The target is 3-hydroxyacyl-ACP dehydratase from Desulfuromonadales.

Target sequence: MNRMRKAIIASAVGPVELAEGSGKQSFSFDETFLGFAGHFPGYPILPGVLQNLLAQVVSEQVISDPVEFRAIQRAKFSRQLRPGDQIEVEVICRDKEGALYCATKMRVGSEEASSFTLILEKKATT

Starting nanobody, numbered sequentially along its chain: EVQLVESGGGVVQPGGSLRLSCAASGSIDRIGTMAWYRQAPGKQRELVALIYRQGVSMSADSVKGRFTISRVNAKDTVYLQMNSLRPEDTALYYCYMFVLRPGSSEKYWGQGTLVTVSS

Predicted structure:
């Protein structure tokens, strides 16, 4: 898990652009990216679970607290994300009843590739 | 414009060692992945080892324990320390770098440096 997060962070093309409750960051992966291993031979596609992790990495920068993944809602995947795509990840995070709801859109250029809402939970402080 | 300059290839006996190096020239914002590939005669080019900016690395199974990749970010340079060389390591070795840019990230390849392992 730490290795995958580090590989994702290394693939950011620039810093996150933060606004009130939201963040936007772009990533680009080549064929050597760890997340393509075995998915699929000859035709690498970024798996949905790593798209969720990408959104979580951006959301953590918006929230500024350690968080744990709980669930995904309303996932739509309309375009495969492939090596060479410049992927713009936009998250809008809201606090609801002690959970964090981070609505995510991922785009390549003007084309939406996926959307979903991450449900994250702040780690307990002691 | 980015150019990759490789060095360190040569002829060596089995069991010997070589150190390959590759430096990027030009104005470079950020290099995410640095890697070494190789291509033996009659075979397809294959990944030998890669290293991310933060130092996380991986190697092909065929070279694991014998080859070590490293990078010096301040010099935009990647190295491949090749130990316990075998005849099947004979190949043209290519430097590879993935340069991250807003709007368009680009791949760069060196011309290759020949490594020959023969008795």
């Amino acid at each position: 898990m730490n290795r995958m997060r580090k590989a994702i962070i290394a693939s950011a093309v620039g810093p996150v652009e933060l606004a009130e409750g939201s963040g936007k960051q772009s990533f680009s992966f080549d064929e050597t990216f760890l997340g393509f291993a075995g998915h699929f031979p000859g035709y690498p596609i970024l798996p949905g679970v790593l798209q969720n992790l990408l959104a979580q990495v951006v959301s953590e920068q918006v929230i500024s607290d350690p968080v744990e993944f709980r669930a995904i809602q309303r996932a739509k995947f309309s375009r495969q994300l492939r090596p060479g795509d410049q992927i713009e990840v936009e998250v809008i995070c809201r606090d609801k009843e002690g959970a964090l709801y981070c609505a995510t859109k991922m785009r390549v250029g003007s084309e939406e590739a996926s959307s979903f809402t991450l449900i994250l939970e702040k780690k307990a402080t002691t | 414009e980015v150019q990759l300059v490789e060095s360190g290839g040569g002829v060596v006996q089995p069991g010997g060692s070589l150190r390959l190096s590759c430096a990027a020239s030009g104005s470079i914002d950020r290099i995410g992945t640095m890697a070494w590939y190789r291509q033996a005669p009659g075979k397809q080019r294959e990944l030998v080892a890669l290293i991310y900016r933060q130092g996380v690395s991986m190697s092909a199974d065929s070279v694991k324990g014998r080859f070590t990749i490293s990078r010096v970010n301040a010099k935009d340079t990647v190295y491949l320390q090749m130990n316990s060389l075998r005849p099947e390591d004979t190949a043209l070795y290519y430097c590879y770098m993935f340069v991250l840019r807003p709007g368009s990230s680009e791949k760069y390849w060196g011309q290759g440096t020949l490594v020959t392992v023969s008795s």

All structures and binding effects here are predictions from computer-modelled interfaces, not measurements.

## Design 1

What happens if the binder takes Thr33→Val + Tyr96→His + Ser104→Gly?

Prediction: The set is expected to hurt binding, and the variant cannot be placed reliably. Thr33 in CDR1 and Ser104 in CDR3 only graze the target, whereas Tyr96 in CDR3 packs against and hydrogen-bonds to the target's Asp30. A shorter histidine might not reach that carboxylate. The starting design remains the incumbent, the best so far.

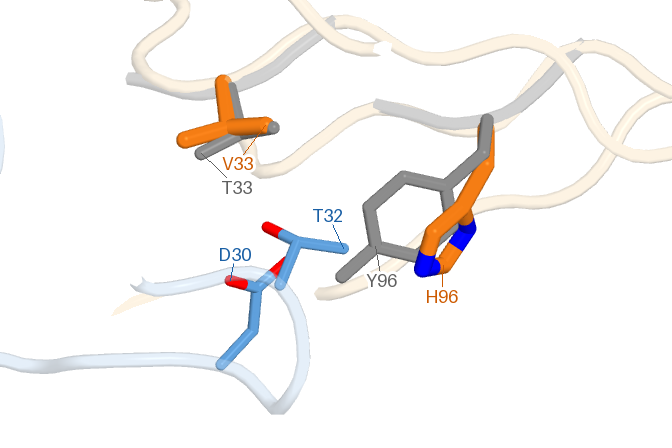
Thr33→Val and Tyr96→His overlaid on the starting pose near target Asp30 and Thr32, with old side chains gray, new ones orange and target residues blue. Here and below, any dashes link polar atoms that lie close in one sampled model; the description keeps to bonds found in a majority of the models.

## Design 2

How does the binder fare with Ser57→Trp + Gly103→Pro?

Prediction: It is predicted to bind worse, with no dependable pose, so the incumbent stays. Ser57 in CDR2 reaches the target's Arg3 through a backbone hydrogen bond, and Gly103 in CDR3 just brushes target Gln86. Tryptophan adds bulk and proline restricts the backbone, but the contacts do not show which matters.

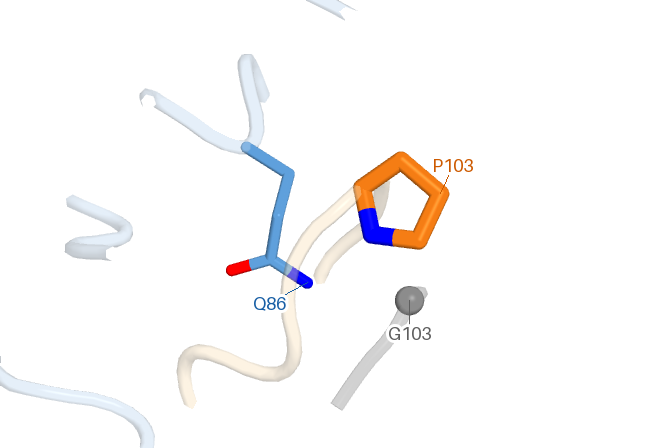
Gly103→Pro overlaid on the starting pose beside target Gln86.

## Design 3

What about Phe98→Trp + Gly103→Pro, both in CDR3?

Prediction: The predicted effect is negative, and neither replacement is kept. The binder's Phe98 lies against Ser28, Phe29 and Asp30 in a target loop. Tryptophan preserves the aromatic character with a larger ring, but the variant's position is too uncertain to show how that ring or the proline sits.

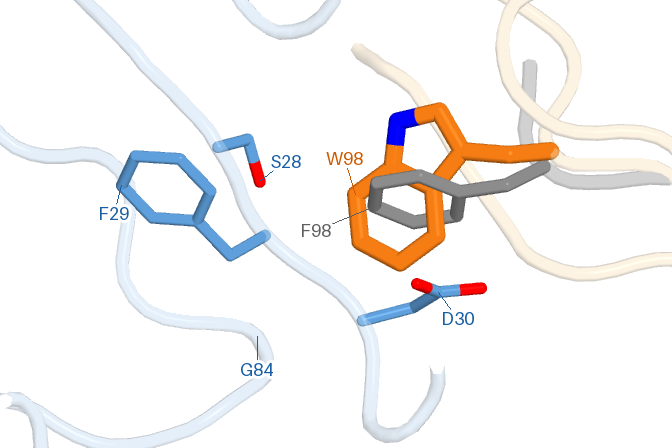
Phe98→Trp overlaid on the starting pose by target Ser28, Phe29, Asp30 and Gly84.

## Design 4

What follows from Arg53→Tyr in CDR2 + Pro102→Arg in CDR3?

Prediction: The pair is expected to enhance affinity, and this design becomes the incumbent. Arg53 only skimmed the target's helical Ala10, while Tyr53 packs against it, a ring being a reasonable partner for a methyl group. Pro102 lightly touched target Val13 and Gln86, while Arg102 rests on Val13 and forms a salt bridge with target Glu17. The binder's Gln54 also gains packing against target Lys6. Either replacement, or both, could account for the gain.

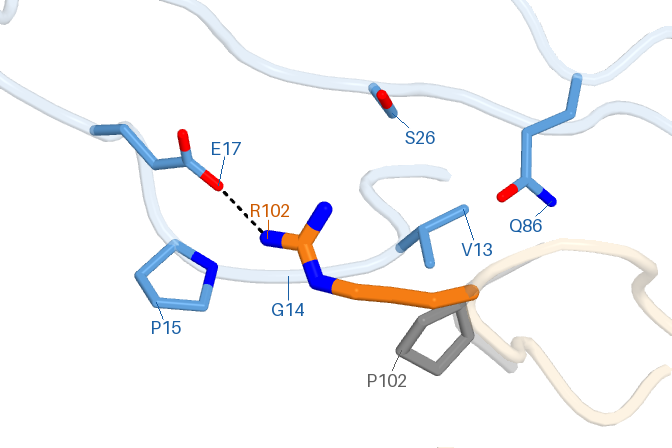
Pro102→Arg with target Val13, Glu17, Gln86 and nearby residues.

## Design 5

What is the effect of Thr33→Gly + Leu50→Ile + Tyr53→Phe?

Prediction: The design is predicted to bind much worse and is dropped, with no clear placement on the target. In the incumbent, Leu50 in CDR2 packs on target Thr32 and Tyr53 on target Ala10. Isoleucine branches closer to the backbone, phenylalanine lacks the hydroxyl, and glycine loosens CDR1. Any of these could disturb the fit.

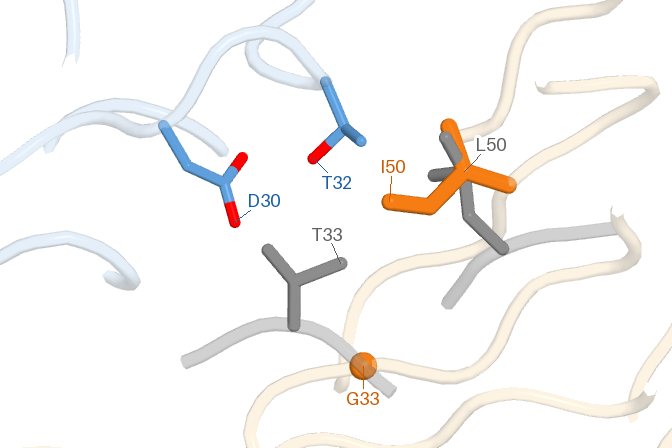
Leu50→Ile and Thr33→Gly near target Asp30 and Thr32.

## Design 6

How do Thr33→Arg + Met58→Pro + Arg102→Lys affect binding?

Prediction: They are expected to hurt a great deal, so the incumbent stands. No trustworthy pose emerges. Met58 in CDR2 makes a hydrophobic contact with the target's Leu34, which proline might lose while also distorting the backbone. Lysine retains the charge that paired with target Glu17, and Arg33 brings a long side chain to a spot that threonine only grazed.

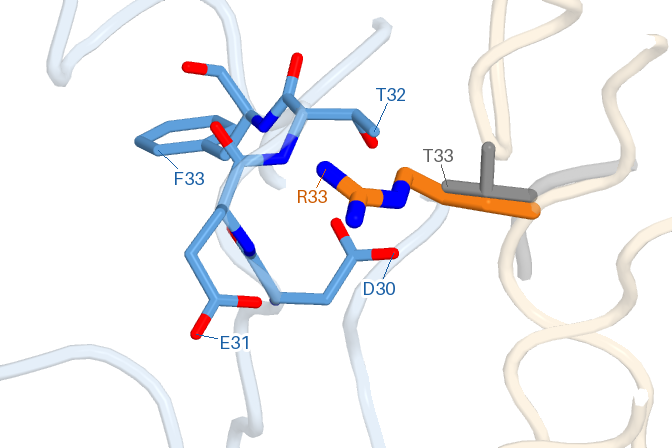
Thr33→Arg overlaid on the incumbent's pose beside target Asp30, Glu31, Thr32 and Phe33.

## Design 7

What comes of Arg30→Ile in CDR1 + Gln54→Gly in CDR2?

Prediction: The predicted effect is strongly negative, and the pair is discarded. In the incumbent, the binder's Arg30 and Gln54 hydrogen-bond to the backbone of target Ile9 and Lys6, respectively, and both pack on target Ala10. Neither replacement has a polar side chain, so this hold on the target may be lost, though the variant's pose is unresolved.

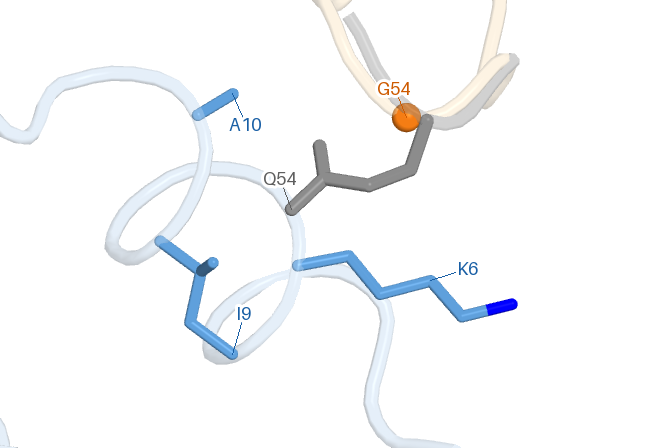
Gln54→Gly overlaid on the incumbent's pose by target Lys6, Ile9 and Ala10.

## Design 8

How does CDR3 respond to Phe98→Arg + Arg101→Phe + Ser104→Asn?

Prediction: The combination is predicted to be very harmful and is not kept. No reliable complex is found. Arg98 replaces the ring lying on target Ser28, Phe29 and Asp30 with a flexible, charged chain, a plausible cost despite the nearby acid. Arg101 bonds to target Gln86 through its backbone and Ser104 hardly meets it, so those side chains are harder to judge.

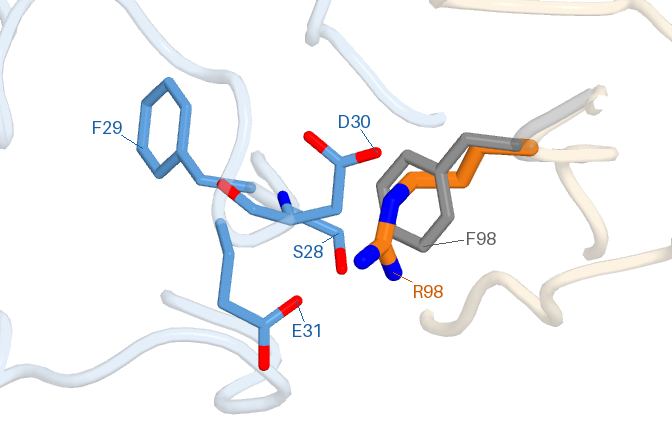
Phe98→Arg overlaid on the incumbent's pose with target Ser28, Phe29, Asp30 and Glu31.

## Design 9

What should we expect from Leu50→Phe + Val56→Ile + Tyr96→Asp?

Prediction: These replacements are expected to reduce affinity sharply, leaving the incumbent in place and the variant's pose uncertain. Leu50 fits against target Thr32, and Val56 in CDR2 against target Arg3 and Lys6, and both become larger. Asp96 puts a negative charge where tyrosine hydrogen-bonded to the target's Asp30, so repulsion is a likely contributor.

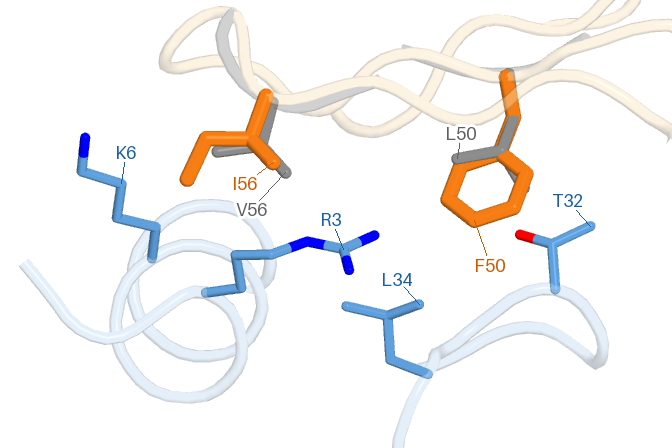
Leu50→Phe and Val56→Ile overlaid on the incumbent's pose near target Arg3, Lys6, Thr32 and Leu34.

## Design 10

What happens with Thr33→Asn + Arg102→Asn?

Prediction: The design is predicted to bind worse and is set aside. It adopts a different pose, in which Asn33 hydrogen-bonds to target His39 and packs on His39 and Phe40, whereas Thr33 grazed target Asp30 and Thr32. Asn102 has no steady contact, giving up arginine's packing on target Val13 and its salt bridge to Glu17. The new contacts apparently do not make up for the original arrangement.

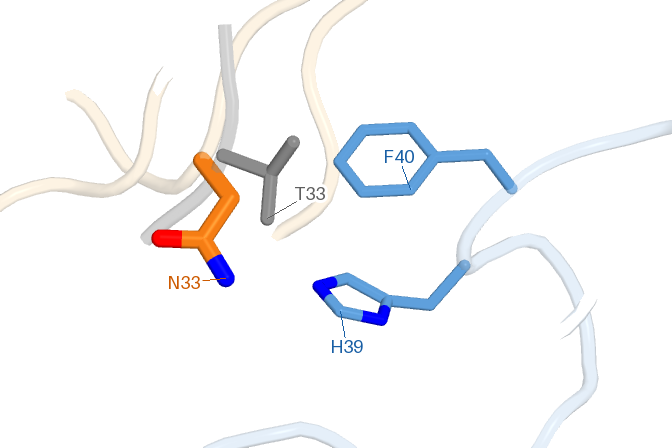
Thr33→Asn by target His39 and Phe40, with the old binder overlaid on the new pose.

## Design 11

What does Gln54→Asn + Phe98→Trp + Gly103→Pro do?

Prediction: The trio is expected to help and gives a new incumbent. Trp98 keeps the packing on target Ser28, Phe29 and Asp30, extends it to Gly84, and hydrogen-bonds to the Ser28 backbone, something phenylalanine's ring cannot do without an NH group. The shorter Asn54 retains its bond to the target's Lys6 backbone but no longer packs on Ile9 or Ala10.

Pro103 loses the backbone hydrogen bond that Gly103 made to target Gln86 in the previous incumbent. The binder's Arg30 and Tyr52 also lose bonds to the backbone of target Ile9 and Thr32. Since Trp98 and Pro103 were unfavorable together in Design 3, their effect seems to depend on the residues at 53, 54 or 102.

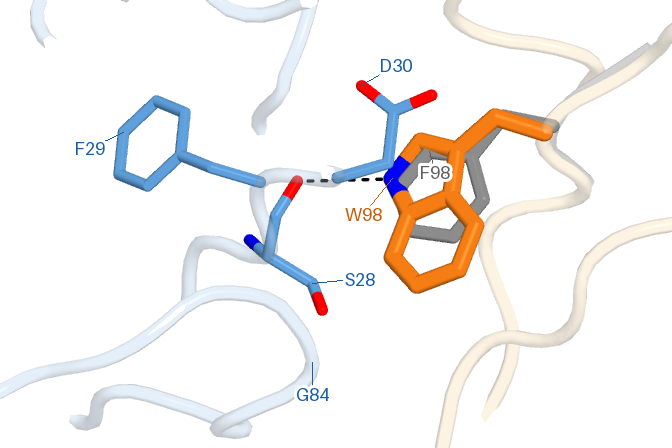
Phe98→Trp with target Ser28, Phe29, Asp30 and Gly84.

## Design 12

How does Tyr53→Arg + Ser57→Trp + Arg102→Glu turn out?

Prediction: The design is predicted to bind far worse, without a credible pose, and the incumbent holds. By now Tyr53 only skims target Ala10, Ser57 has no steady contact, and Arg102 lightly touches target Val13, Ser26 and Gln86. Such faint contacts do not explain the drop, although Trp57 also appeared in the unfavorable Design 2.

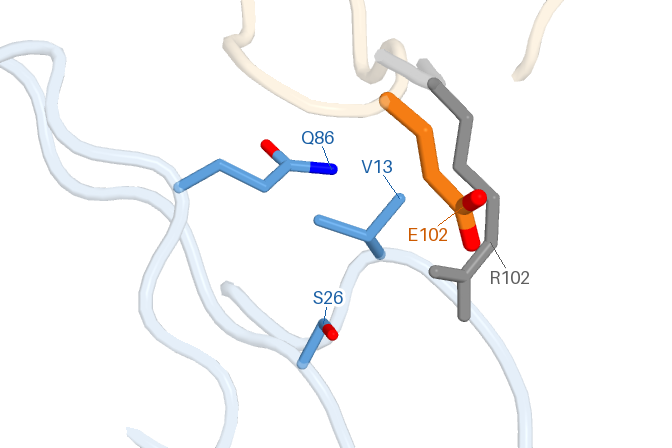
Arg102→Glu overlaid on the incumbent's pose near target Val13, Ser26 and Gln86.

## Design 13

What results from Met58→Glu + Leu100→Phe + Pro103→Gly?

Prediction: The effect is predicted to be strongly negative, so none is carried forward. The variant's placement is unclear. Glu58 sets a charge where methionine met the target's nonpolar Leu34. Leu100 in CDR3 nestles among target Ser11, Val13 and Ser28, where a rigid ring may fit poorly, and Gly103 makes the loop more flexible.

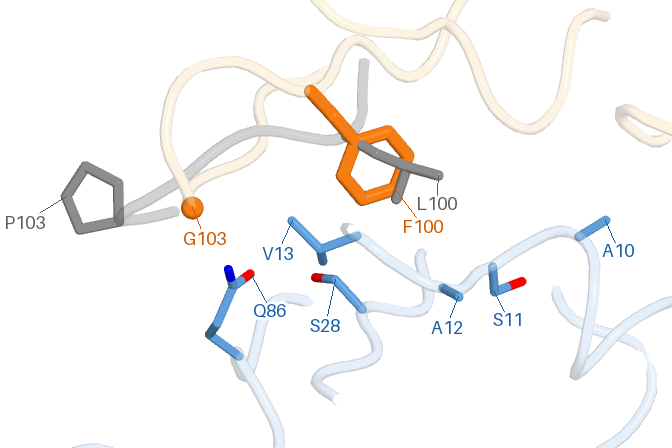
Leu100→Phe and Pro103→Gly overlaid on the incumbent's pose near target Ser11, Val13, Ser28 and Gln86.

## Design 14

What if two earlier residues return, through Asn54→Gln + Trp98→Phe?

Prediction: The reversal is expected to reduce affinity and is rejected. Phe98 still packs on target Ser28, Phe29 and Asp30 but loses Gly84 and the bond to the Ser28 backbone. Gln54 keeps its bond to target Lys6 and shifts its packing from Lys6 to Ala10. The binder's Arg30 and Tyr52 recover their hydrogen bonds, and Arg102 its salt bridge, yet this is not enough. The comparison supports Asn54 and Trp98 as a pair without separating them.

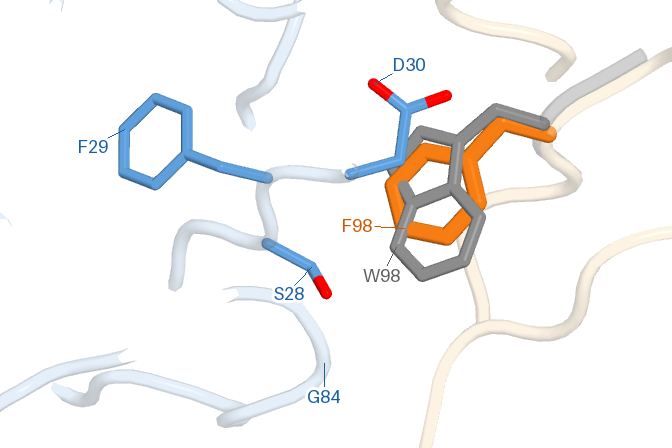
Trp98→Phe with target Ser28, Phe29, Asp30 and Gly84.

## Design 15

And what about Trp98→Phe + Ser104→Leu?

Prediction: This pair is expected to hurt greatly, and the incumbent is unchanged. Phe98 again gives up the hydrogen bond to target Ser28 and the packing on Gly84. Leu104 only brushes target Gly84 and Gln86, so its hydrophobic bulk finds little to cover. Two losses now point toward tryptophan at 98, though each includes a second replacement.

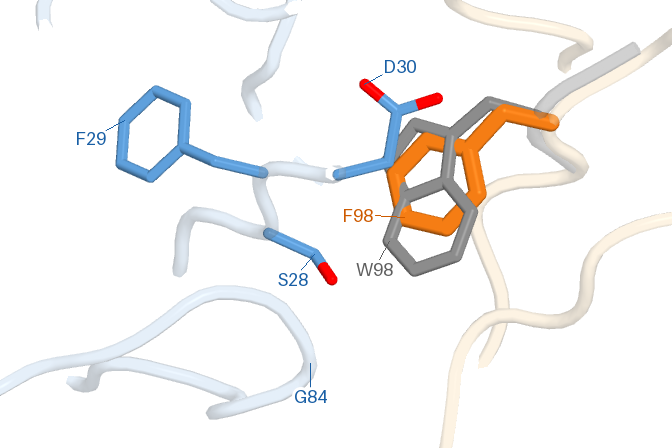
Trp98→Phe beside target Ser28, Phe29, Asp30 and Gly84.

## Design 16

How does the binder do with Leu50→Phe + Leu100→His + Arg102→Asn?

Prediction: It is predicted to bind much worse and is dropped, with no convincing pose. Both leucines make packing contacts, Leu50 with target Thr32 and Leu100 with target Ser11, Val13 and Ser28. Flat rings may not reproduce that fit, and histidine adds polarity next to a valine. Asn102 replaces a residue in only slight contact.

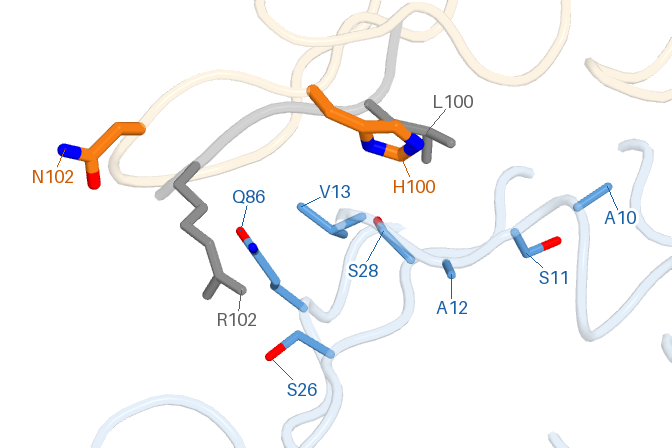
Leu100→His and Arg102→Asn near target Ser11, Val13, Ser26, Ser28 and Gln86.

## Design 17

What is the outcome of Thr33→Val + Arg102→Glu?

Prediction: The pair is expected to enhance affinity greatly, and this design takes over as incumbent. Val33, similar in shape to threonine but nonpolar, still only grazes target Asp30 and Thr32. Glu102 packs on target Val13, which Arg102 had merely brushed. The binder's Ser105 gains hydrogen bonds to target Gln86, including one through its backbone, while Tyr52 loses its packing and hydrogen bond with target Leu34.

CDR3 may have settled more favorably, but the contacts do not say which replacement is responsible. Each appeared in a losing combination, in Designs 1 and 12, so a group's failure need not rule out its members.

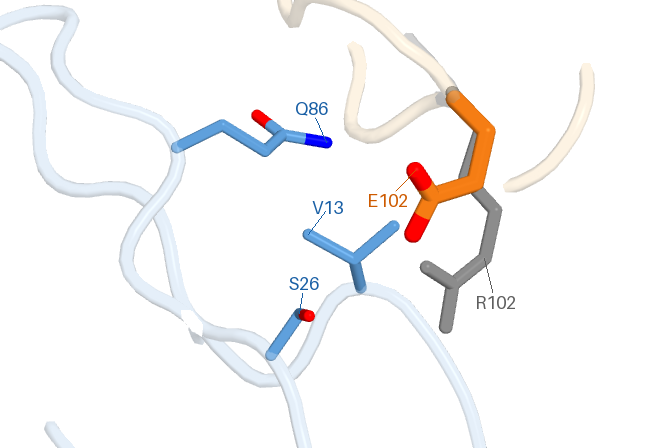
Arg102→Glu with target Val13, Ser26 and Gln86.

## Design 18

What happens with Arg30→Trp + Leu50→Ser + Trp98→Arg?

Prediction: The set is predicted to be very harmful, and the incumbent remains. The variant cannot be positioned with confidence. The binder's Arg30, now hydrogen-bonded to the backbone of target Ala12, gives way to a bulky ring. Ser50 offers less surface to target Thr32, and Arg98 removes the aromatic face covering target Ser28, Phe29, Asp30 and Gly84. All three could contribute.

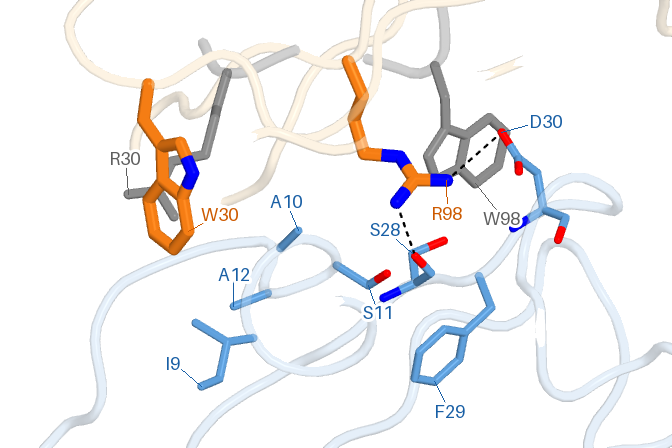
Trp98→Arg and Arg30→Trp near target Ala12, Ser28, Phe29 and Asp30.

## What the target favors

Design 17 is the best overall, with a confidently modelled interface, and is predicted to bind far better than the start. It carries Thr33→Val + Arg53→Tyr + Gln54→Asn + Phe98→Trp + Pro102→Glu + Gly103→Pro.

Final sequence: EVQLVESGGGVVQPGGSLRLSCAASGSIDRIGVMAWYRQAPGKQRELVALIYYNGVSMSADSVKGRFTISRVNAKDTVYLQMNSLRPEDTALYYCYMWVLREPSSEKYWGQGTLVTVSS

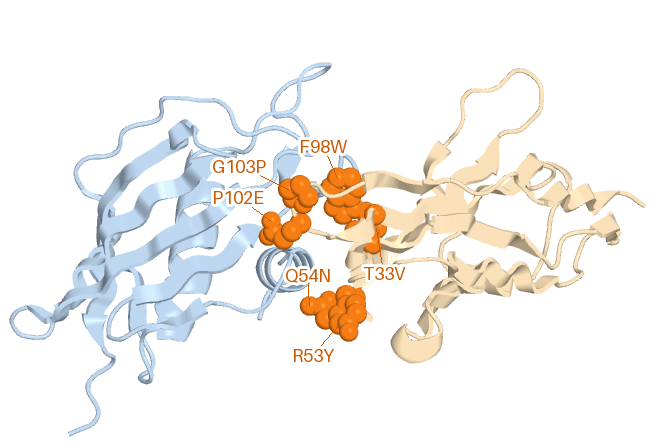
The final complex, with the target pale blue, the binder pale orange and side chains that differ from the start as orange spheres.

Along the target loop from Ser28 to Thr32, the predictions favor aromatic side chains that also donate hydrogen bonds: Trp98 against Ser28, Phe29, Asp30 and neighboring Gly84, and Tyr96 against Asp30. Beside them, the binder's Lys107 pairs with target Glu31 and Leu50 packs on Thr32.

On the target's helical side, they favor mostly nonpolar packing, with Tyr52 on Ala7 and Ala10, Val56 on Arg3 and Lys6, and Met58 on Arg3 and Leu34. Polar Asn54 and Arg30 bond to the target backbone at Lys6 and Ala12. In CDR3, Leu100 and Glu102 cover target Val13, while Arg101 and Ser105 hydrogen-bond to target Gln86.

The predictions disfavor combinations that replace Leu50, Met58, Tyr96 or Leu100, put arginine at 98 or tryptophan at 57, or strip the polar groups from 30 and 54. Because every design changes several residues at once, these preferences are firmer for the combinations than for any single replacement.